# Mutating a minibinder against a mycobacterial TetR/AcrR regulator

The starting design, a 69-residue minibinder, lays its first helix against the C-terminal ligand-binding domain of a TetR/AcrR family transcriptional regulator from Mycobacteriaceae, with its fourth helix alongside.

Target: MVLYAAVGELAAKNVGAFNLDGVAARAGVDVLTIKQLWANAPELFTAALLAFAKKYMPIPDTGTLRGDMLQFAKSYALCFNSPIGRRLLDTLIVKPEDWDVAGSREHFLAGRREALTGMVRRGIERGECSEDTDPVLLIDMLCSCLGTPLLFYDLPVTDEHCEYVVDLMLNGVRRR

Starting design: SSEKADELQEKLFFLGMMADELDPDETKAILEELIDENFPPDSEVYKELKEKSGDVDEAIKLFMSYLSQ

Structure prediction before any mutation:
């Protein structure tokens, strides 16, 4: 209940306005109840984003790098093509003025990025791409290519776009 | 999307977030009511969503994808 209210608060307000009282009001609970589980706004912010990512942006393990990247790209599109998801994406790409939440945002993004490299590292281990493939760069390229229609052109990410980007990138890193 | 489609996407998004904590039968009933309210029963979308409603998480995601088009 509290974590959904926290995600709702992030989608409805900018990250600088995120606080425990606002979440408590949205959740219909006493703020002291929230403080028993999360000491401060940065901790609740992190927990809310992790709950959101677990539901809508899980890290695939399909058995192939193509399968993993494609499934991730489609989850990305589903999530951020929606109005709620788009508002969350906008929140995540802007550096907040509130220093407490800024650190939590950076930790969340860095942790997600590192976790996503697992798809690429498993692909390297399976021989699906060259051993000198840069896992971090590949993830950055994937997310950038998927994000561009949404962020700059207000266009949805289509299934065709996901497939094209994934296949183009994999042809670029195939084992020789 | 229209303003009504945006409101519906928000309802579905948060239904998906809450689904693990709600009674599965209650979640399915809410989902099926939303399907009935928004698609003609003879449409392919309606049939596909009703067929998938046994897997509430996947049906919600599929419903959201139709609204994003």
């Amino acid at each position: 209940m509290v974590l959904y209210a926290a995600v709702g608060e992030l989608a409805a307000k900018n990250v600088g306005a995120f606080n425990l009282d606002g979440v408590a009001a949205r959740a219909g609970v006493d703020v002291l109840t929230i403080k028993q589980l999360w000491a401060n706004a940065p901790e609740l912010f992190t927990a809310a984003l992790l709950a959101f990512a677990k539901k809508y942006m899980p890290i695939p393990d399909t058995g192939t790098l193509r399968g993993d990247m494609l499934q991730f790209a489609k989850s990305y599109a589903l999530c951020f093509n929606s109005p709620i998801g788009r508002r969350l994406l906008d929140t995540l790409i802007v550096k907040p003025e509130d220093w407490d939440v800024a650190g939590s945002r950076e930790h969340f993004l860095a942790g997600r990025r590192e976790a996503l490299t697992g798809m690429v590292r498993r692909g390297i281990e399976r021989g699906e791409c060259s051993e000198d493939t840069d896992p971090v760069l590949l993830i950055d390229m994937l997310c950038s290519c998927l994000g561009t229609p949404l962020l700059f052109y207000d266009l949805p990410v289509t299934d065709e776009h996901c497939e094209y980007v994934v296949d183009l990138m994999l042809n670029g890193v195939r084992r020789r | 999307s229209s303003e009504k489609a945006d409101e519906l996407q928000e309802k579905l998004f948060f239904l998906g977030m809450m689904a693990d904590e709600l009674d599965p039968d209650e979640t399915k009933a809410i989902l099926e009511e939303l399907i009935d309210e928004n698609f003609p029963p003879d449409s392919e979308v309606y049939k596909e969503l009703k067929e998938k409603s046994g897997d509430v998480d996947e049906a919600i995601k599929l419903f959201m994808s139709y609204l994003s088009q």

All structures and binding outcomes here are computed predictions, not measurements. Each mutant is built on and compared with the best design so far, called the reference.

## Ser2Lys and Ser65Lys

Binder Ser2 has no steady target contact, while Ser65, in helix 4, grazes target Leu78. Keep or toss lysines at both?

Keep; predicted binding improves, and this becomes the reference. Lys2 stays clear of the target, but Lys65 forms a salt bridge with target Asp159, the likelier source of the gain.

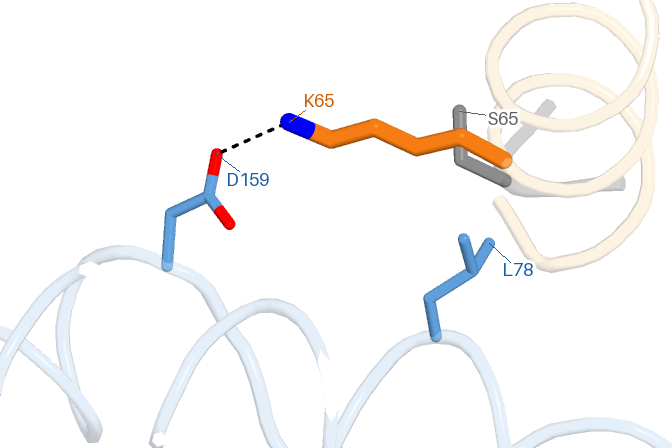
Ser65Lys near target Leu78 and Asp159, with the old side chain gray, the new one orange and target residues blue. Each close-up shows one of several predicted models, with close polar atoms joined by dashes; the description keeps to bonds found in a majority of the models.

## Phe14Glu

Binder Phe14, in helix 1, rests against target Val7, Gly8 and Ile84. Is Phe14Glu a weaker or stronger partner?

Weaker, the prediction suggests. Glu14 pairs with target Arg26, which apparently cannot repay the lost hydrophobic packing.

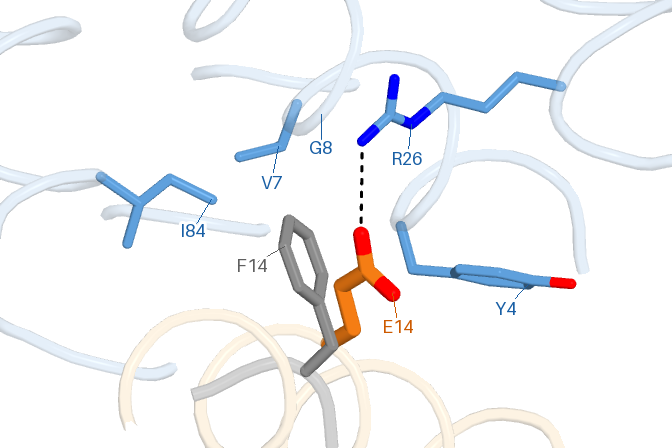
Phe14Glu with target Tyr4, Val7, Gly8, Arg26 and Ile84.

## Glu21Leu and Lys65Asn

Binder Glu21, in helix 1, leans on and hydrogen-bonds to target Tyr4; Lys65 pairs with target Asp159. How do these mutations affect the bound state?

It is predicted to be greatly destabilised, with no reliable placement for the binder. Leucine cannot make that hydrogen bond and asparagine lacks lysine's charge, so either could contribute.

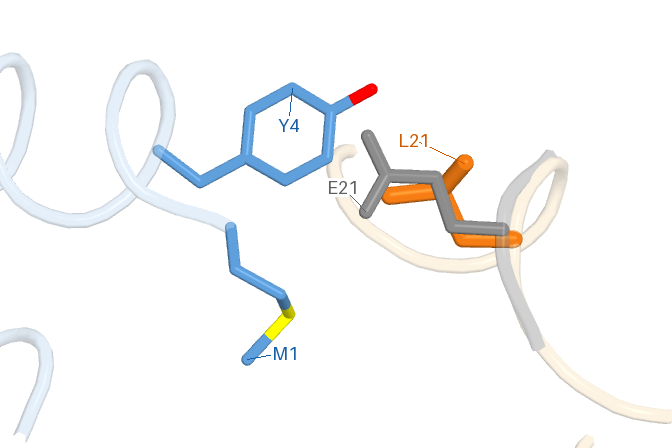
Glu21Leu with target Met1 and Tyr4.

## Phe14Trp and Glu21Arg

Binder Phe14 covers target Val7, Gly8 and Ile84, and Glu21 hydrogen-bonds to target Tyr4. Does this mutant bind less or more avidly?

Less avidly, as modelled. Trp14 covers the same residues, while Arg21 touches Tyr4 without the hydrogen bond. That loss or tryptophan's bulk may be responsible.

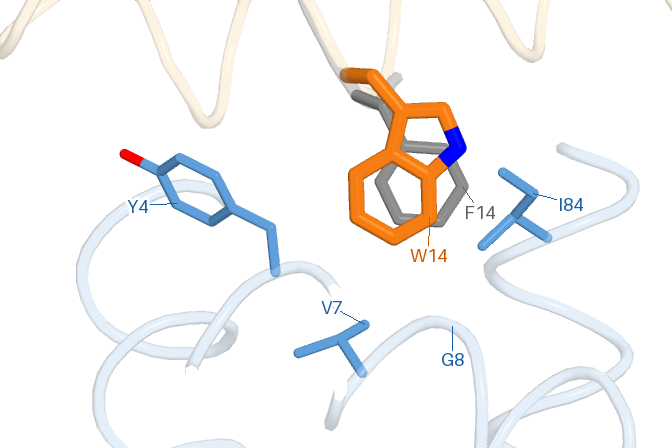
Phe14Trp with target Tyr4, Val7, Gly8 and Ile84.

## Phe13Asn

Binder Phe13, in helix 1, nestles against target Phe52, Tyr56 and Ile84, with a backbone hydrogen bond to Tyr56. What does Phe13Asn do to binding?

It sharply weakens predicted binding, leaving the binder's position uncertain. Small, polar asparagine probably cannot fill this aromatic, hydrophobic site.

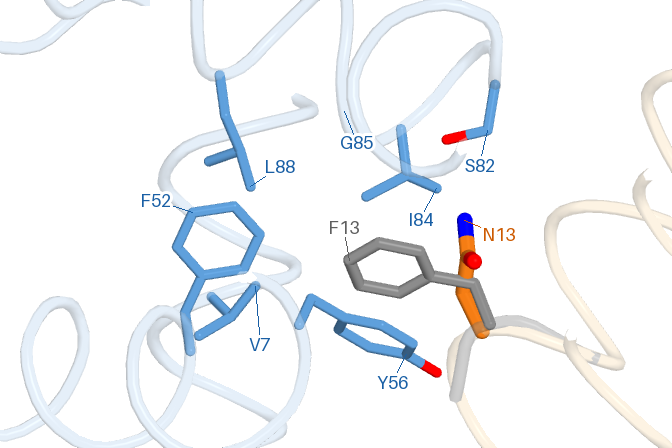
Phe13Asn, laid onto the reference's pose, with target residues including Phe52, Tyr56 and Ile84.

## Glu10Ile, Met17Phe and Asp20Gln

In binder helix 1, Glu10 touches target Ile84 and pairs with Arg87. Met17 lies among target Tyr4, Ala51, Phe52, Lys55 and Tyr56, and Asp20 pairs with that lysine. Keep or toss?

Toss; predicted binding worsens greatly, and no dependable arrangement emerges. The charges behind the salt bridges disappear and a rigid ring replaces flexible methionine, but these effects cannot be separated.

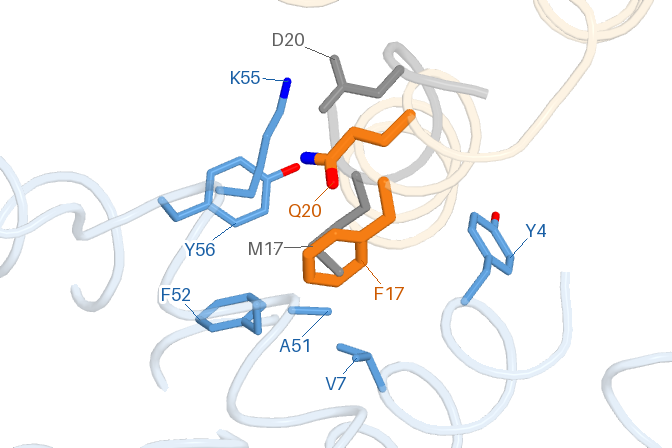
Met17Phe and Asp20Gln with target Tyr4, Val7, Ala51, Phe52, Lys55 and Tyr56.

## Met17Val

Besides packing into that site, binder Met17 makes a backbone hydrogen bond with target Tyr4. Is Met17Val alone a weaker or stronger partner?

Far weaker, by prediction, with no convincing docked position. Valine is hydrophobic but short and branched, suggesting that the site needs methionine's reach and flexibility.

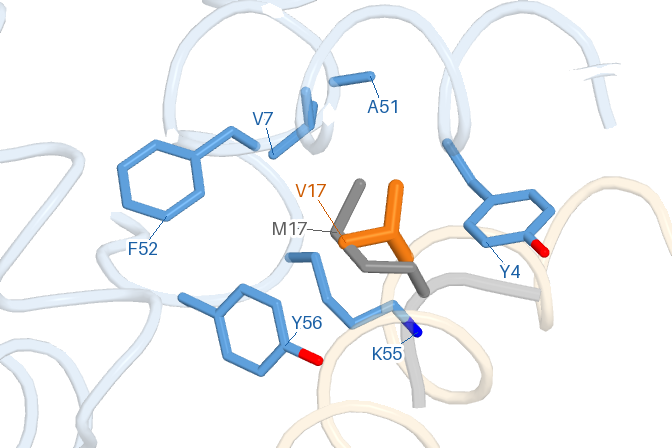
Met17Val with target Tyr4, Val7, Ala51, Phe52, Lys55 and Tyr56.

## Glu21Ile

Binder Glu21 lies against target Tyr4 and hydrogen-bonds to it. How does Glu21Ile affect the bound state?

The modelled complex is destabilised. Ile21 loses Tyr4 and only brushes target Met1. Together with the leucine and arginine mutants, this suggests a preference for a hydrogen-bond acceptor here.

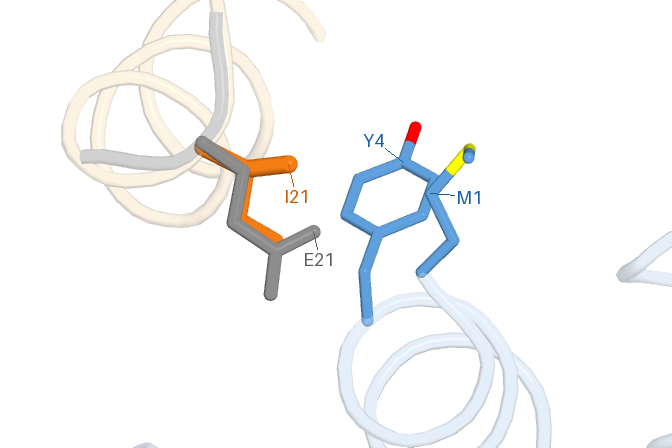
Glu21Ile with target Met1 and Tyr4.

## Ser68Gln

Binder Ser68, in helix 4, scarcely reaches target Asn81. Does Ser68Gln bind less or more avidly?

More avidly, in the prediction, making it the reference. Gln68 settles against Asn81 and hydrogen-bonds to the backbone of target Leu78, probably because its longer side chain spans a gap that serine cannot.

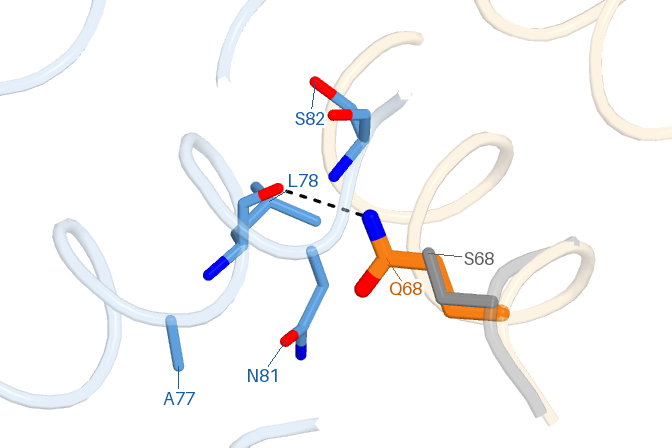
Ser68Gln with target Ala77, Leu78, Asn81 and Ser82.

## Ile35Val, Leu49Val and Lys61Leu

Binder Ile35 (helix 2) and Leu49 (helix 3) make no lasting target contact. Lys61 (helix 4) touches target Leu78 and hydrogen-bonds to the backbone of target Lys55. What do these mutations do to binding?

They strengthen predicted binding, and all carry forward. The valines remain off the interface, while Leu61 gives up the hydrogen bond and packs against target Tyr56 and Leu78. Binder Gln68 also gains packing with Leu78. A better hydrophobic fit is plausible, though no mutation is isolated.

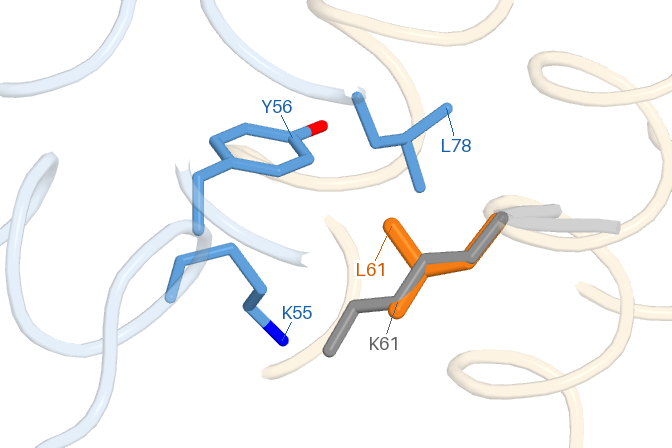
Lys61Leu with target Lys55, Tyr56 and Leu78.

## Gln9Tyr and Gly16Leu

In binder helix 1, Gln9 rests on target Ser82 and Pro83, and Gly16 makes a backbone hydrogen bond with target Lys55. Keep or toss?

Toss; predicted binding is much worse. Tyr9 hydrogen-bonds to the backbone of target Leu78, and Leu16 meets target Lys55 and Tyr56. However, binder Leu61 loses its packing, so the added bulk may displace helix 4.

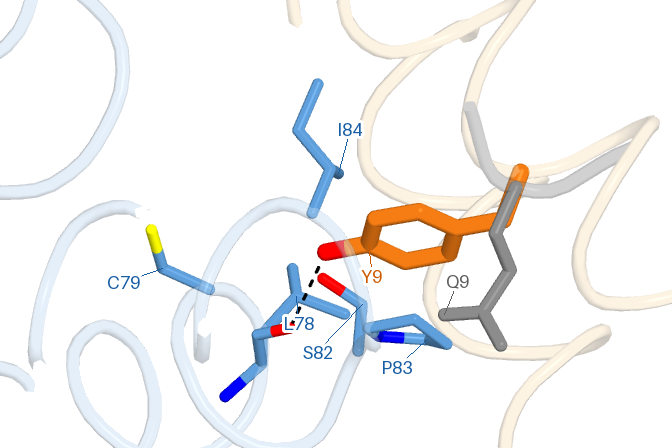
Gln9Tyr with target Leu78, Cys79, Ser82, Pro83 and Ile84.

## Met18Glu and Met64Ile

Binder Met18 (helix 1) contacts target Tyr4, while Met64 (helix 4) skims target Tyr56, Leu78 and Ser82. Is this mutant a weaker or stronger partner?

Weaker, it appears from the model. Glu18 retains Tyr4 and Ile64 packs against Leu78, but binder Glu10 loses target Pro83 and Ile84. Helix 1 may shift, though which mutation would cause that is unclear.

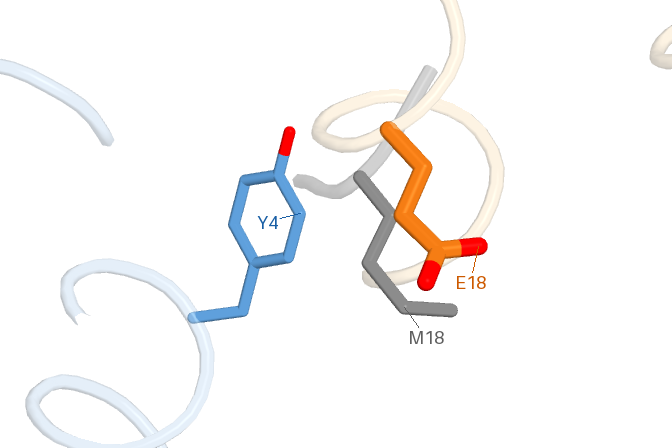
Met18Glu with target Tyr4.

## Leu8Ala, Met18Glu and Asp57Leu

Binder Leu8 (helix 1) has no steady target contact, Met18 touches target Tyr4, and Asp57 (helix 4) pairs with target Lys55. How do these mutations affect the bound state?

It is computed to be less stable. Ala8 stays off the interface and Glu18 keeps Tyr4. Leu57 touches Lys55 without a salt bridge, and binder Gly16 and Glu21 lose hydrogen bonds. Poorer polar pairing probably contributes.

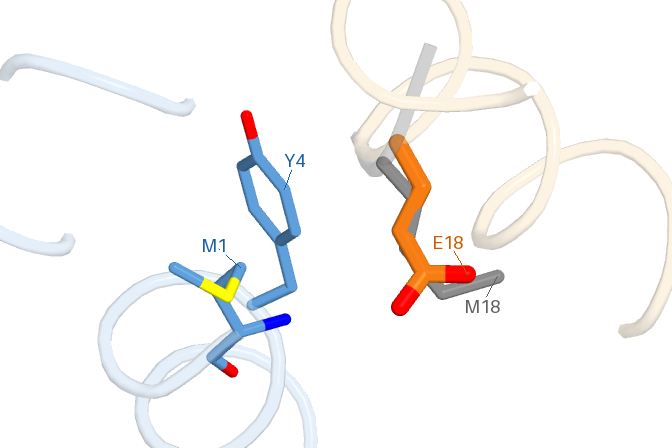
Met18Glu with target Met1 and Tyr4.

## Phe14Arg and Asp57Leu

In the current reference, binder Phe14 covers target Tyr4, Gly8 and Ile84, and Asp57 pairs with target Lys55. Does this mutant bind less or more avidly?

Less avidly, the model predicts. Arg14 retains only Tyr4, and Leu57 again trades the salt bridge for packing. Either loss could account for the decline.

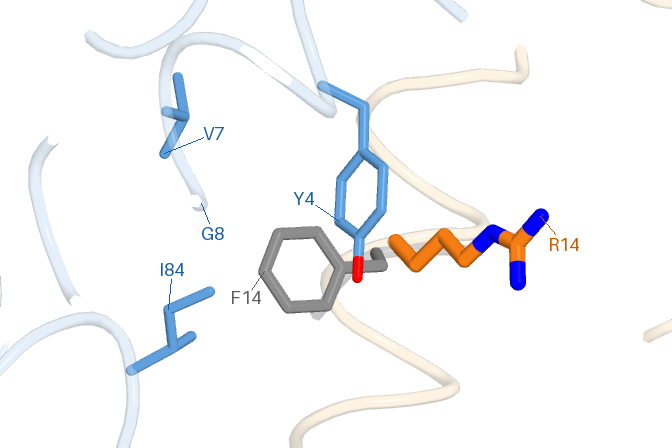
Phe14Arg with target Tyr4, Val7, Gly8 and Ile84.

## Gln9Met, Phe14Arg and Ala19Met

In binder helix 1, Gln9 meets target Ser82 and Pro83, Phe14 covers target Tyr4, Gly8 and Ile84, and Ala19 grazes target Lys55. What do these mutations do to binding?

They greatly weaken predicted binding. Met9 keeps only Ser82, Arg14 only Tyr4, and Met19 still just grazes Lys55. Binder Asp20 also loses its salt bridge, so several losses probably add up.

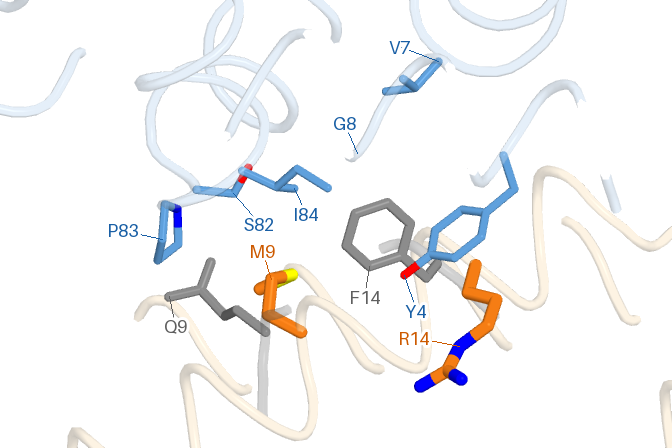
Phe14Arg and Gln9Met with target Tyr4, Val7, Gly8, Ser82, Pro83 and Ile84.

## What the target wants

The best design carries Ser2Lys, Ile35Val, Leu49Val, Lys61Leu, Ser65Lys and Ser68Gln, and is predicted to bind far better than the start.

Final design: SKEKADELQEKLFFLGMMADELDPDETKAILEELVDENFPPDSEVYKEVKEKSGDVDEAILLFMKYLQQ

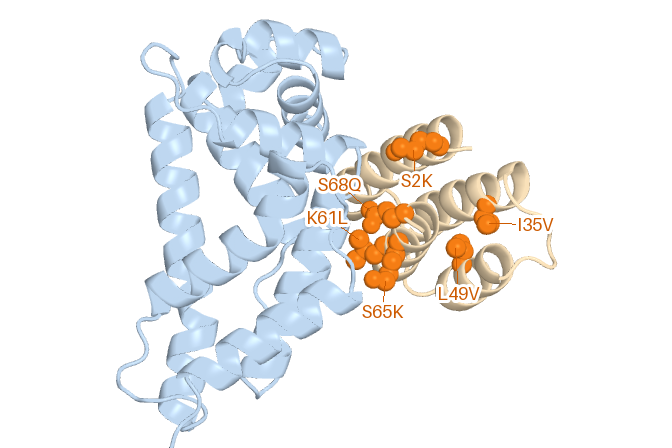
The final complex, with the target pale blue, the binder pale orange and mutated side chains as orange spheres.

The predictions favor a hydrophobic centre on binder helix 1: Phe13 against target Phe52, Tyr56 and Ile84, Phe14 over Gly8 and Ile84, and flexible Met17 between Tyr4 and Tyr56. Around it, they favor binder Glu21 near the target's N-terminus and, less certainly, Asp20 and Asp57 beside target Lys55.

On binder helix 4, they favor long, polar Gln68 by target Leu78 and Asn81. Hydrophobic Leu61 against Tyr56 and Leu78, and positive Lys65 opposite Asp159, also look helpful, though neither was introduced alone.

They disfavor small side chains at binder positions 13 and 17, charge at 14, aliphatic residues at 21, and added bulk at 9 and 16 together.